# Tuning a helical minibinder against ribosomal protein uL10

The starting design is a 63-residue minibinder with two helices. Its first helix makes most of the contact with the target, large ribosomal subunit protein uL10 from Alphaproteobacteria.

Target sequence: MNRAEKREFVTWLNKIFQESGSVVVAHYSGLTVSQMSDLRSKIGEAGGAVKVAKNTLAKIALQGTKSESMANLFTGQTLIAYSEDPIVAPKVAVDFAKANDKLVILGGSMGAVSLSVDAVKSLASLPSLNELRAKLVGMISTPATRVAQVIKAPAGQVARVIGAYAQKGEAA

Starting binder: SERIRRRIRQLEREARRTIAYMVVGQTRMKEEGPSEDLYRRLRDLARRLNRILRALRRARRLL

The predicted pose of the binder on its target:
């Protein structure tokens, strides 16, 4: 890749870091070409994309972005999974990593917010867009009192409220 | 009333983003412990979610 091509790629990748709803960084060492194609297909169907970039170019592309804290994740054989919807890239990446231990999630970003591995996994556990849309219809009836309780409670209370809504359709 | 349906879809996207930020904030609080900044961020997100839910209720009544 010549200097002009590297500059054009960095410009494109900088735009991805600025515009994506979420970005997930993972090691892909040991994935076959077939497995990589499967990952690209699954994330594409969900509305995201995967890119393999040289770590030095990714670090340059991160400069001046809200996601700059991710620079330390770019060591080894890394790929970037990204999507406009903040849940899509985490969900596809985590689901793929469950089925294939060669994909190892390192973290990511959601706007200016740095994502730990656990944060990526937590985002991946949220319902699909269609399921969440249906649950939001049910949540429309939620009284302002429940929201006020969340405001006054510690972070654990907020998790319980969100989890309770997510589990009503899934309880066995 | 296609305009109302577009507004409903926009509000649903905003709610999804708000919930995503709340989930990440809760995860950070578990990792880093409570802080005044994290508490304020979660509180503001909850207020925003409440406003979005009220707007969804109003918009759906217009269908």
């Amino acid at each position: 890749m010549n200097r002009a091509e590297k500059r054009e790629f960095v410009t494109w990748l900088n735009k991805i870091f600025q515009e994506s709803g979420s970005v997930v960084v993972a090691h892909y060492s040991g994935l076959t070409v077939s497995q990589m194609s499967d990952l690209r297909s699954k994330i594409g169907e969900a509305g995201g994309a995967v890119k393999v970039a040289k770590n030095t170019l990714a670090k340059i592309a991160l400069q001046g972005t809200k996601s700059e804290s991710m620079a330390n994740l770019f060591t080894g054989q890394t790929l970037i999974a990204y999507s406009e919807d903040p849940i899509v890239a985490p969900k596809v990446a985590v689901d793929f990593a469950k089925a294939n231990d060669k994909l190892v999630i390192l973290g990511g970003s959601m706007g200016a917010v740095s994502l730990s591995v656990d944060a990526v996994k937590s985002l991946a556990s949220l319902p699909s867009l269609n399921e969440l849309r249906a649950k939001l219809v049910g949540m429309i009836s939620t009284p302002a009192t429940r929201v006020a309780q969340v405001i006054k409670a510690p972070a654990g209370q907020v998790a319980r409220v969100i989890g309770a809504y997510a589990q009503k359709g899934e309880a066995a | 009333s296609e305009r109302i349906r577009r507004r409903i879809r926009q509000l649903e996207r905003e709610a999804r983003r708000t919930i995503a930020y709340m989930v990440v904030g809760q995860t950070r609080m578990k990792e880093e412990g409570p802080s005044e900044d994290l508490y304020r961020r979660l509180r503001d997100l909850a207020r925003r979610l409440n406003r979005i839910l009220r707007a969804l209720r109003r918009a759906r009544r217009l269908l």

On the first helix, binder Glu12 and Arg16 form salt bridges with target Arg133 and Asp85, respectively, while binder Ala20, Tyr21 and Val24 gather around target Met110. The second helix meets target Met139 and Ile140. All structures and binding changes here come from a computer model's prediction of the interface, not from measurement.

Each variant is made from the template, meaning the best design so far. Residues belong to the binder unless marked as the target's.

## Variant 1

Do Tyr39Phe and Asn50Tyr make a better binder?

Result: No, a worse one is predicted. On the second helix, Phe39 gives up a hydroxyl and meets target Val161 and Tyr165, while Tyr50 reaches target Val147. The old residues only grazed the target, so these contacts do not explain the decline.

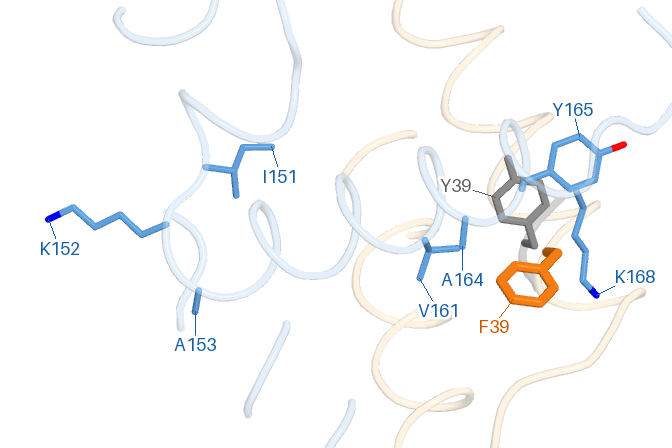
Tyr39Phe, with the old side chain gray, the new one orange, and target residues including Val161 and Tyr165 blue. Each close-up shows one of several predicted models, with close polar atoms joined by dashes; a bond that most other predictions lack is treated as absent in the text.

## Variant 2

If built, would a variant with Tyr21Trp, Thr27Val and Glu36Arg bind better than the template?

Result: Most likely yes, by prediction. Trp21 keeps the tyrosine's contacts with target Met110 and Val113 and adds target Gly111. Val27 loses threonine's hydrogen bond to target Ser122 but stays against target Asp118 and Ala119. Position 36 makes no lasting contact either way. Extra nonpolar packing may help, though no edit is isolated. All three enter the template.

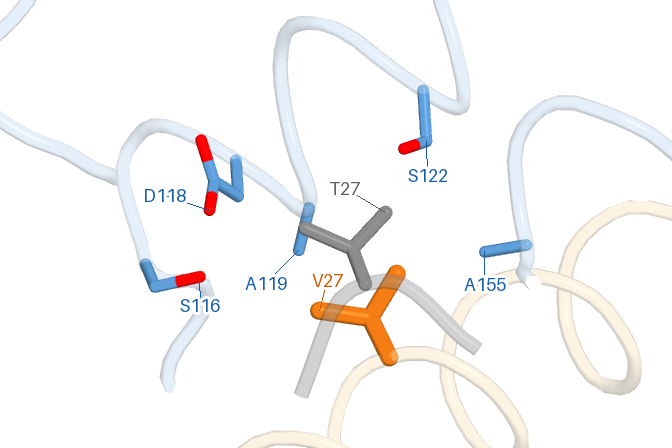
Thr27Val near target Asp118, Ala119 and Ser122.

## Variant 3

In brief, what is the expected effect of Val23Ala on binding?

Result: Essentially none is expected. Midway along the first helix, valine touches target Ser122, Leu123 and Leu126. Alanine keeps only the last, suggesting that valine's extra reach adds little. The template keeps Val23.

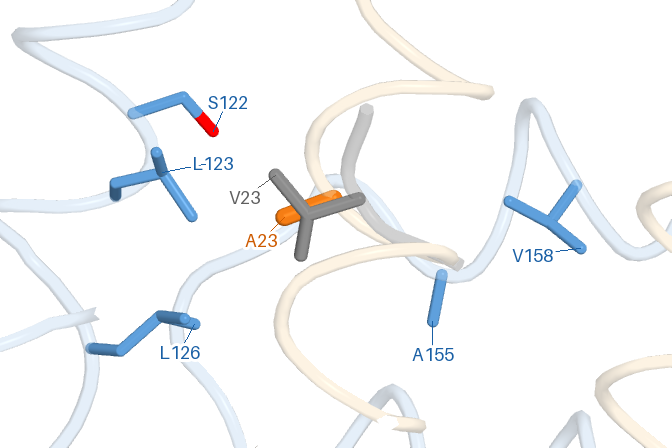
Val23Ala beside target Ser122, Leu123 and Leu126.

## Variant 4

Is Ile19Met with Val23Ala an upgrade?

Result: Yes, a predicted upgrade. The longer, flexible Met19 keeps target Leu132 and trades target Leu126 for target Pro127 and Ile151. Ala23 still covers target Leu126. Since Val23Ala alone is neutral, methionine probably supplies the gain, at least beside alanine. Both edits are carried forward.

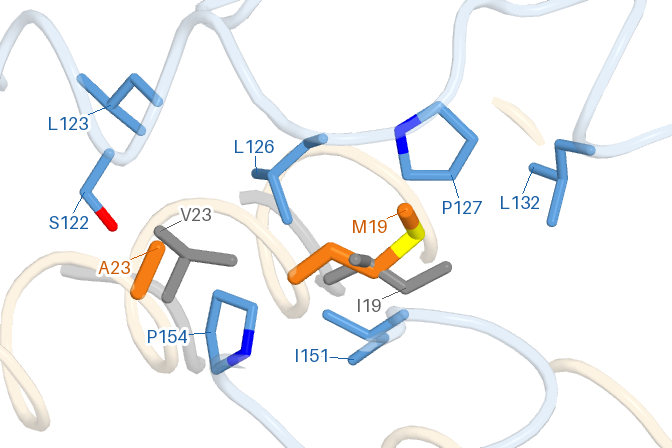
Ile19Met and Val23Ala among target Leu126, Pro127, Leu132 and Ile151.

## Variant 5

What is the expected binding outcome of Gln26Trp?

Result: Diminished binding is expected. Gln26, on the first helix, hydrogen bonds to the backbone of target Pro154 and Ala155. Tryptophan retains contact with target Val158 but loses those bonds, which its bulk apparently cannot replace.

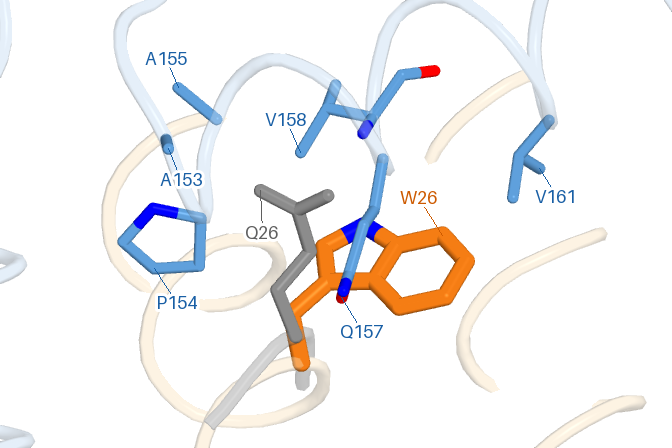
Gln26Trp near target Pro154, Ala155 and Val158.

## Variant 6

Does Val24Met improve this binder?

Result: No, it is predicted to be far worse. Val24 sits among target Met110, Leu115 and Leu123. Methionine keeps these and adds target Ala119, but elsewhere Arg16 loses its hydrogen bond to the backbone of target Pro127, and Leu56 leaves target Leu136. The longer side chain may overfill a snug site.

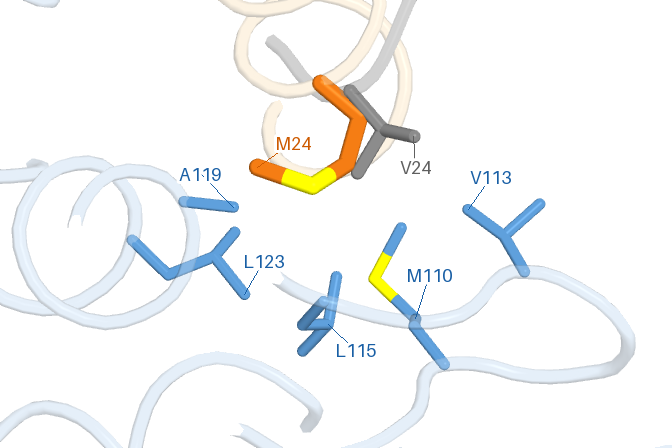
Val24Met among target Met110, Leu115, Ala119 and Leu123.

## Variant 7

Would a variant with Glu12Trp, Arg17Met and Ala20Phe beat the template?

Result: Probably not; it is predicted to fall far short. In the template, Glu12 pairs with target Arg133, Arg17 only skims the surface, and Ala20 lies against target Pro86 and Met110. The variant cannot be placed reliably. Crowding or loss of the salt bridge could be responsible.

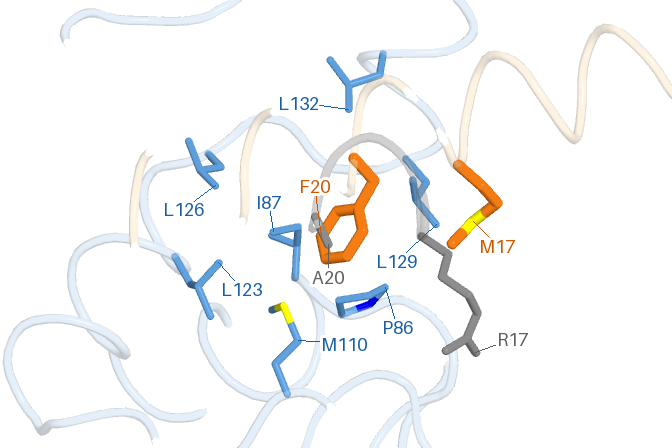
Ala20Phe and Arg17Met with target Pro86, Ile87 and Met110.

## Variant 8

How, in short, are Pro34Ile, Tyr39Lys and Leu49Ala expected to affect binding?

Result: They are expected to diminish it. In the template, Pro34 in the loop touches target Tyr165, Tyr39 meets target Ile162 and Tyr165, and Leu49 rests on target Val147. None of the replacements holds a contact, and the binder shifts. Lost nonpolar packing is a plausible shared cause.

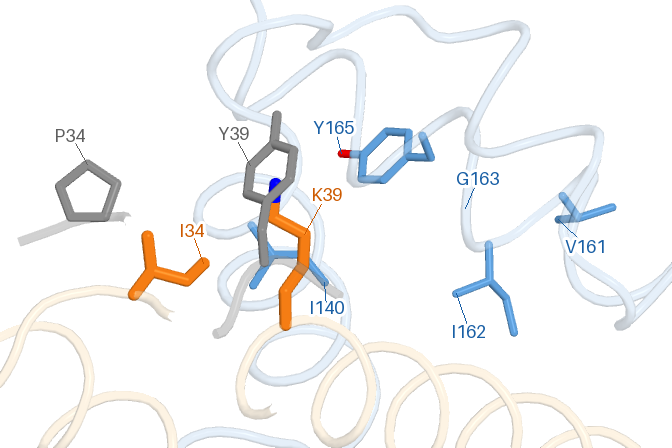
Tyr39Lys and Pro34Ile with target Val161, Ile162 and Tyr165.

## Variant 9

Is Asn50Arg an upgrade?

Result: No, the prediction is more of a sidegrade. Asn50 hydrogen bonds to the backbone of target Thr142 and touches target Val147, whereas arginine only brushes target Thr142 and Ala144. The asparagine's contacts seem dispensable, but the template stays unchanged.

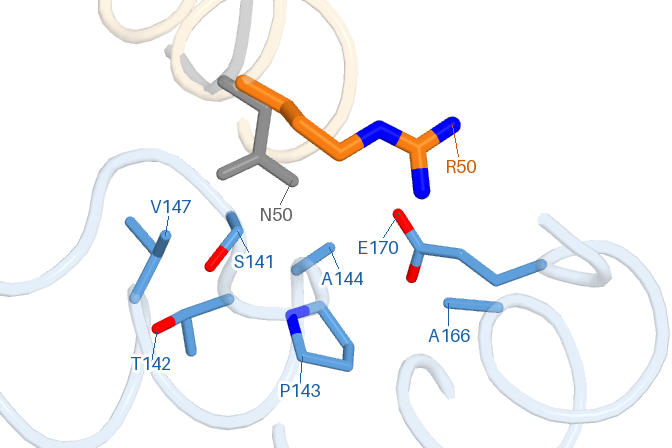
Asn50Arg near target Thr142, Ala144 and Val147.

## Variant 10

What binding outcome is expected from Ala15Pro with Tyr39Leu?

Result: Greatly diminished binding is predicted. Pro15 loses alanine's faint contact with target Leu132. Leu39 loses tyrosine's packing and its hydrogen bond to the backbone of target Ile162, and the binder moves. Proline lacks a backbone amide hydrogen and may distort the first helix, though its effect is not isolated.

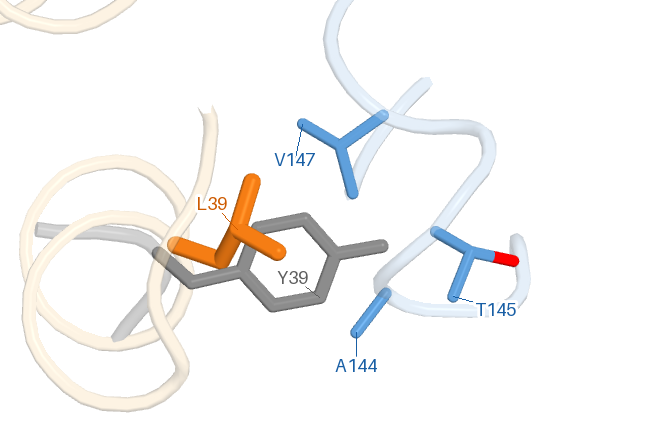
Tyr39Leu, with the old binder laid onto the new pose, near target Ala144, Thr145 and Val147.

## Variant 11

Do Arg16Val and Tyr39Lys make a better binder?

Result: No, predicted binding is about the same. Val16 gives up the salt bridge to target Asp85 and lies against nonpolar target Pro86, Leu129 and Leu132. Lys39 loses tyrosine's contacts, and the binder shifts. The new packing may offset these losses. Neither edit is kept.

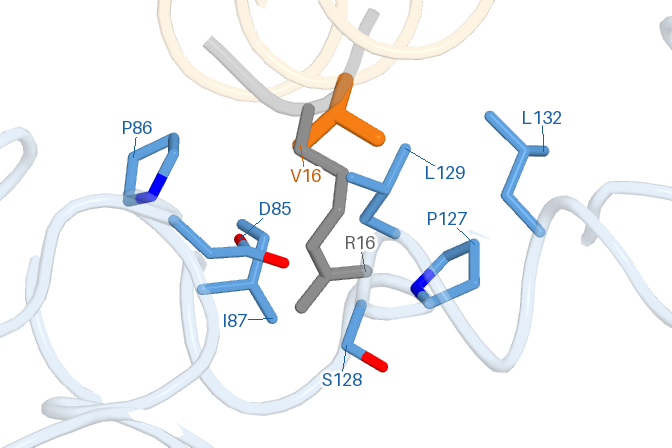
Arg16Val among target Asp85, Pro86, Leu129 and Leu132.

## Variant 12

If built, would a variant with Met19Phe, Gln26Trp and Leu53Ile outdo the template?

Result: Probably not; its modelled binding is far weaker. Of methionine's partners, the rigid Phe19 keeps only target Leu132. Trp26 has no stable contact, and Ile53 loses target Val150 and just grazes target Leu136. The binder is displaced. Gln26Trp is unfavorable alone, and the other edits may compound it.

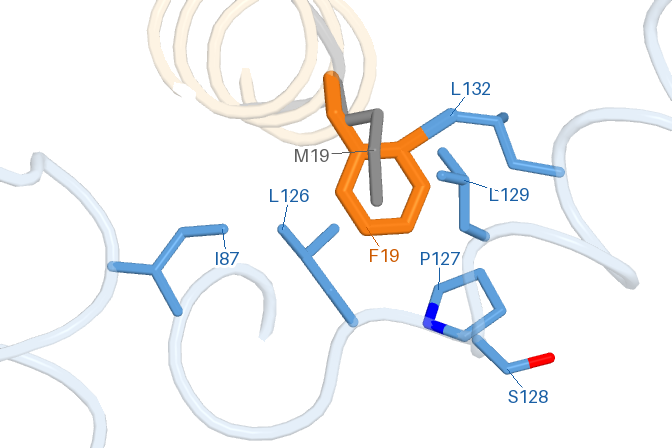
Met19Phe, with the old binder laid onto the new pose, near target Pro127 and Leu132.

## Variant 13

Briefly, what should Ala20Leu do to binding?

Result: It is expected to diminish binding sharply. Alanine's methyl group fits against target Pro86 and Met110, while leucine yields no dependable placement. The helix probably lies too close to the target here for a large side chain, which also fits the variant containing Ala20Phe.

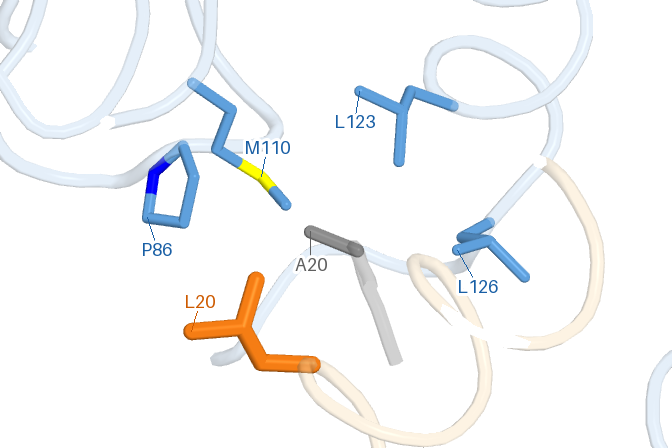
Ala20Leu with target Pro86, Met110, Leu123 and Leu126.

## Variant 14

Are Glu12Lys, Gln26Gly and Leu49Ile together an upgrade?

Result: No, a predicted downgrade. Lys12 reverses the charge and loses the salt bridge to target Arg133. Gly26 lacks the side chain that bonded to the backbone of target Pro154 and Ala155. Ile49 preserves contact with target Val147. Either polar loss could contribute.

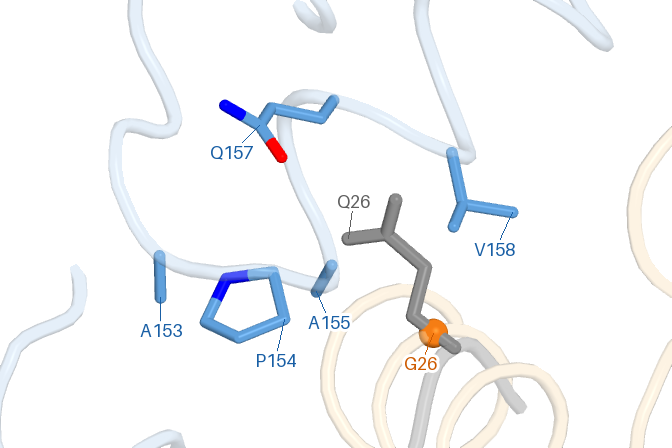
Gln26Gly near target Pro154, Ala155 and Val158.

## Variant 15

What is the expected binding outcome of Trp21Phe with Glu31Tyr?

Result: Much weaker binding is expected. The smaller Phe21 still meets target Met110 and Val113. Tyr31 removes a negative charge near target Asp118 and hydrogen bonds to it instead of target Ser116. These local changes do not explain so large a drop, although Arg16 and Leu56 also lose contacts.

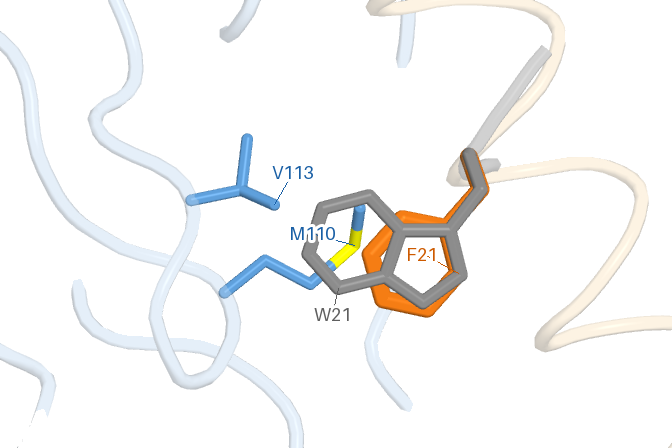
Trp21Phe beside target Met110 and Val113.

## Variant 16

Does Ala55Gly make this a better binder?

Result: Yes, it is predicted to. Neither residue at this second-helix position holds contact with the target. Elsewhere, Asn50 gains target Arg146 and Met22 loses target Ile151. Glycine might let the helix settle differently, but the contacts offer no clear explanation. The edit joins the template.

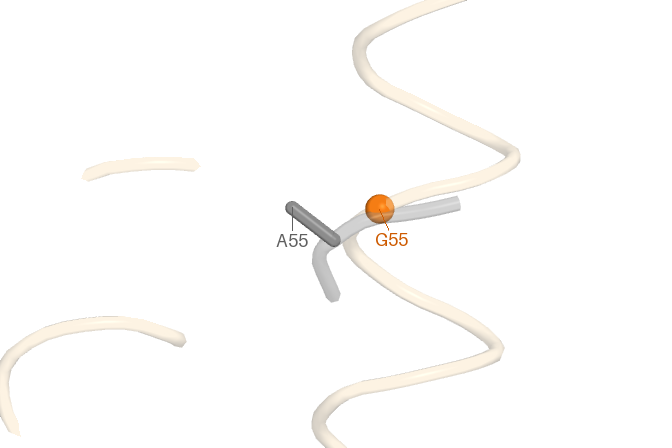
Ala55Gly, with no target residue close enough to be drawn.

## Variant 17

Would a variant with Arg36Lys, Arg43Tyr and Ala46Leu beat the template at binding?

Result: Probably not; the prediction puts it far behind. Lys36 loses arginine's glancing contacts, and position 43 stays unengaged. Leu46 meets target Ala144, where alanine only skimmed target Val147 and Ile162. Leu49, Asn50 and Leu53 all lose contacts, suggesting that added bulk unsettles the second helix.

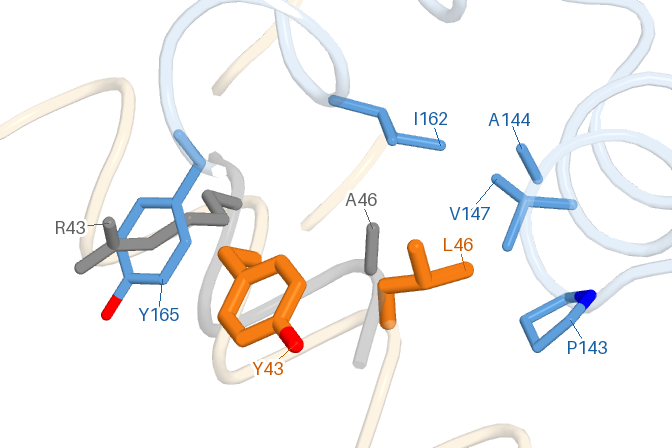
Ala46Leu and Arg43Tyr near target Ala144, Val147 and Ile162.

## Variant 18

What effect is expected from Met19Ile with Pro34Phe?

Result: A large loss of binding is expected. Ile19 gives up target Pro127 and Val150 while gaining target Ile151, and Phe34 touches target Tyr165 as proline did. The binder shifts, and Val24 leaves target Met110. This fits the earlier preference for Met19, though the loop edit may also matter.

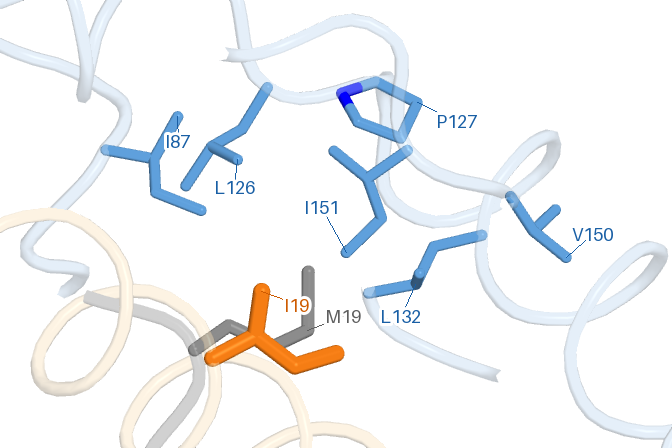
Met19Ile among target Pro127, Leu132, Val150 and Ile151.

## Variant 19

Is the combination of Arg36Glu, Arg43Val and Leu53Phe an upgrade?

Result: No, it is modelled as a steep downgrade. Phe53 exchanges target Met139, Arg146 and Val150 for target Leu136 and Ile151. Positions 36 and 43 make little or no contact before or after. The binder moves and loses first-helix contacts, perhaps to accommodate the ring, but the edits cannot be separated.

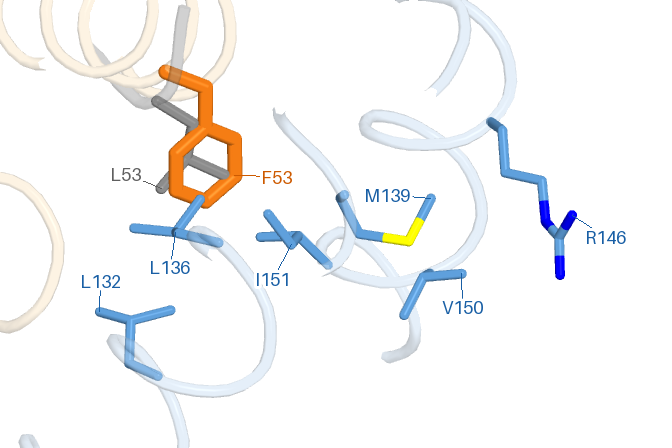
Leu53Phe among target Leu136, Met139, Arg146, Val150 and Ile151.

## What the target favors

The best design is variant 16, which carries Ile19Met, Tyr21Trp, Val23Ala, Thr27Val, Glu36Arg and Ala55Gly. Its interface is modelled with confidence, and its predicted binding is far better than the starting design's.

Final binder: SERIRRRIRQLEREARRTMAWMAVGQVRMKEEGPSRDLYRRLRDLARRLNRILRGLRRARRLL

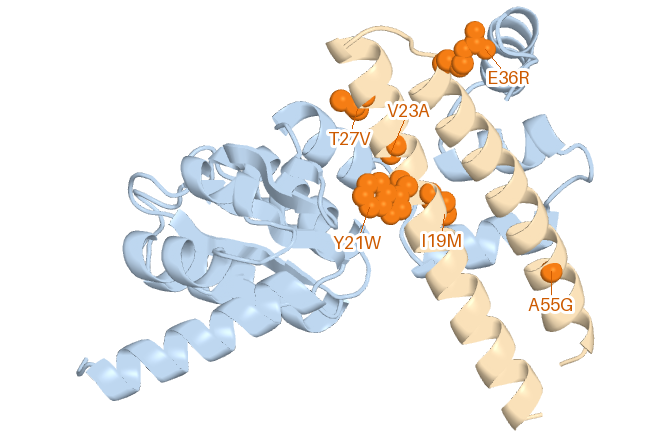
The final complex, with the target pale blue, the binder pale orange, and side chains that differ from the start as orange spheres.

The predictions favor a first helix with nonpolar side chains of carefully matched size: flexible methionine at 19 near target Pro127 and Leu132, small alanine at 20 against target Pro86 and Met110, and compact valine at 24 beside target Leu115 and Leu123. Alanine suffices at 23. Trp21 and Val27 are supported only as part of a combined change.

Around this core, glutamine is preferred to tryptophan at 26. Glu12 and Arg16 complement target Arg133 and Asp85, though neither salt bridge is shown to be essential. On the second helix, Leu49 and Leu53 cover the nonpolar patch around target Val150, and Tyr39 meets target Tyr165, although one variant replaces both Tyr39 and Arg16 without penalty. Glycine is favored at 55 for unclear reasons.

The predictions argue most directly against extra bulk at 20, 24 and 26. Combined edits also warn, less specifically, against proline within the first helix and larger side chains at 46 or 53.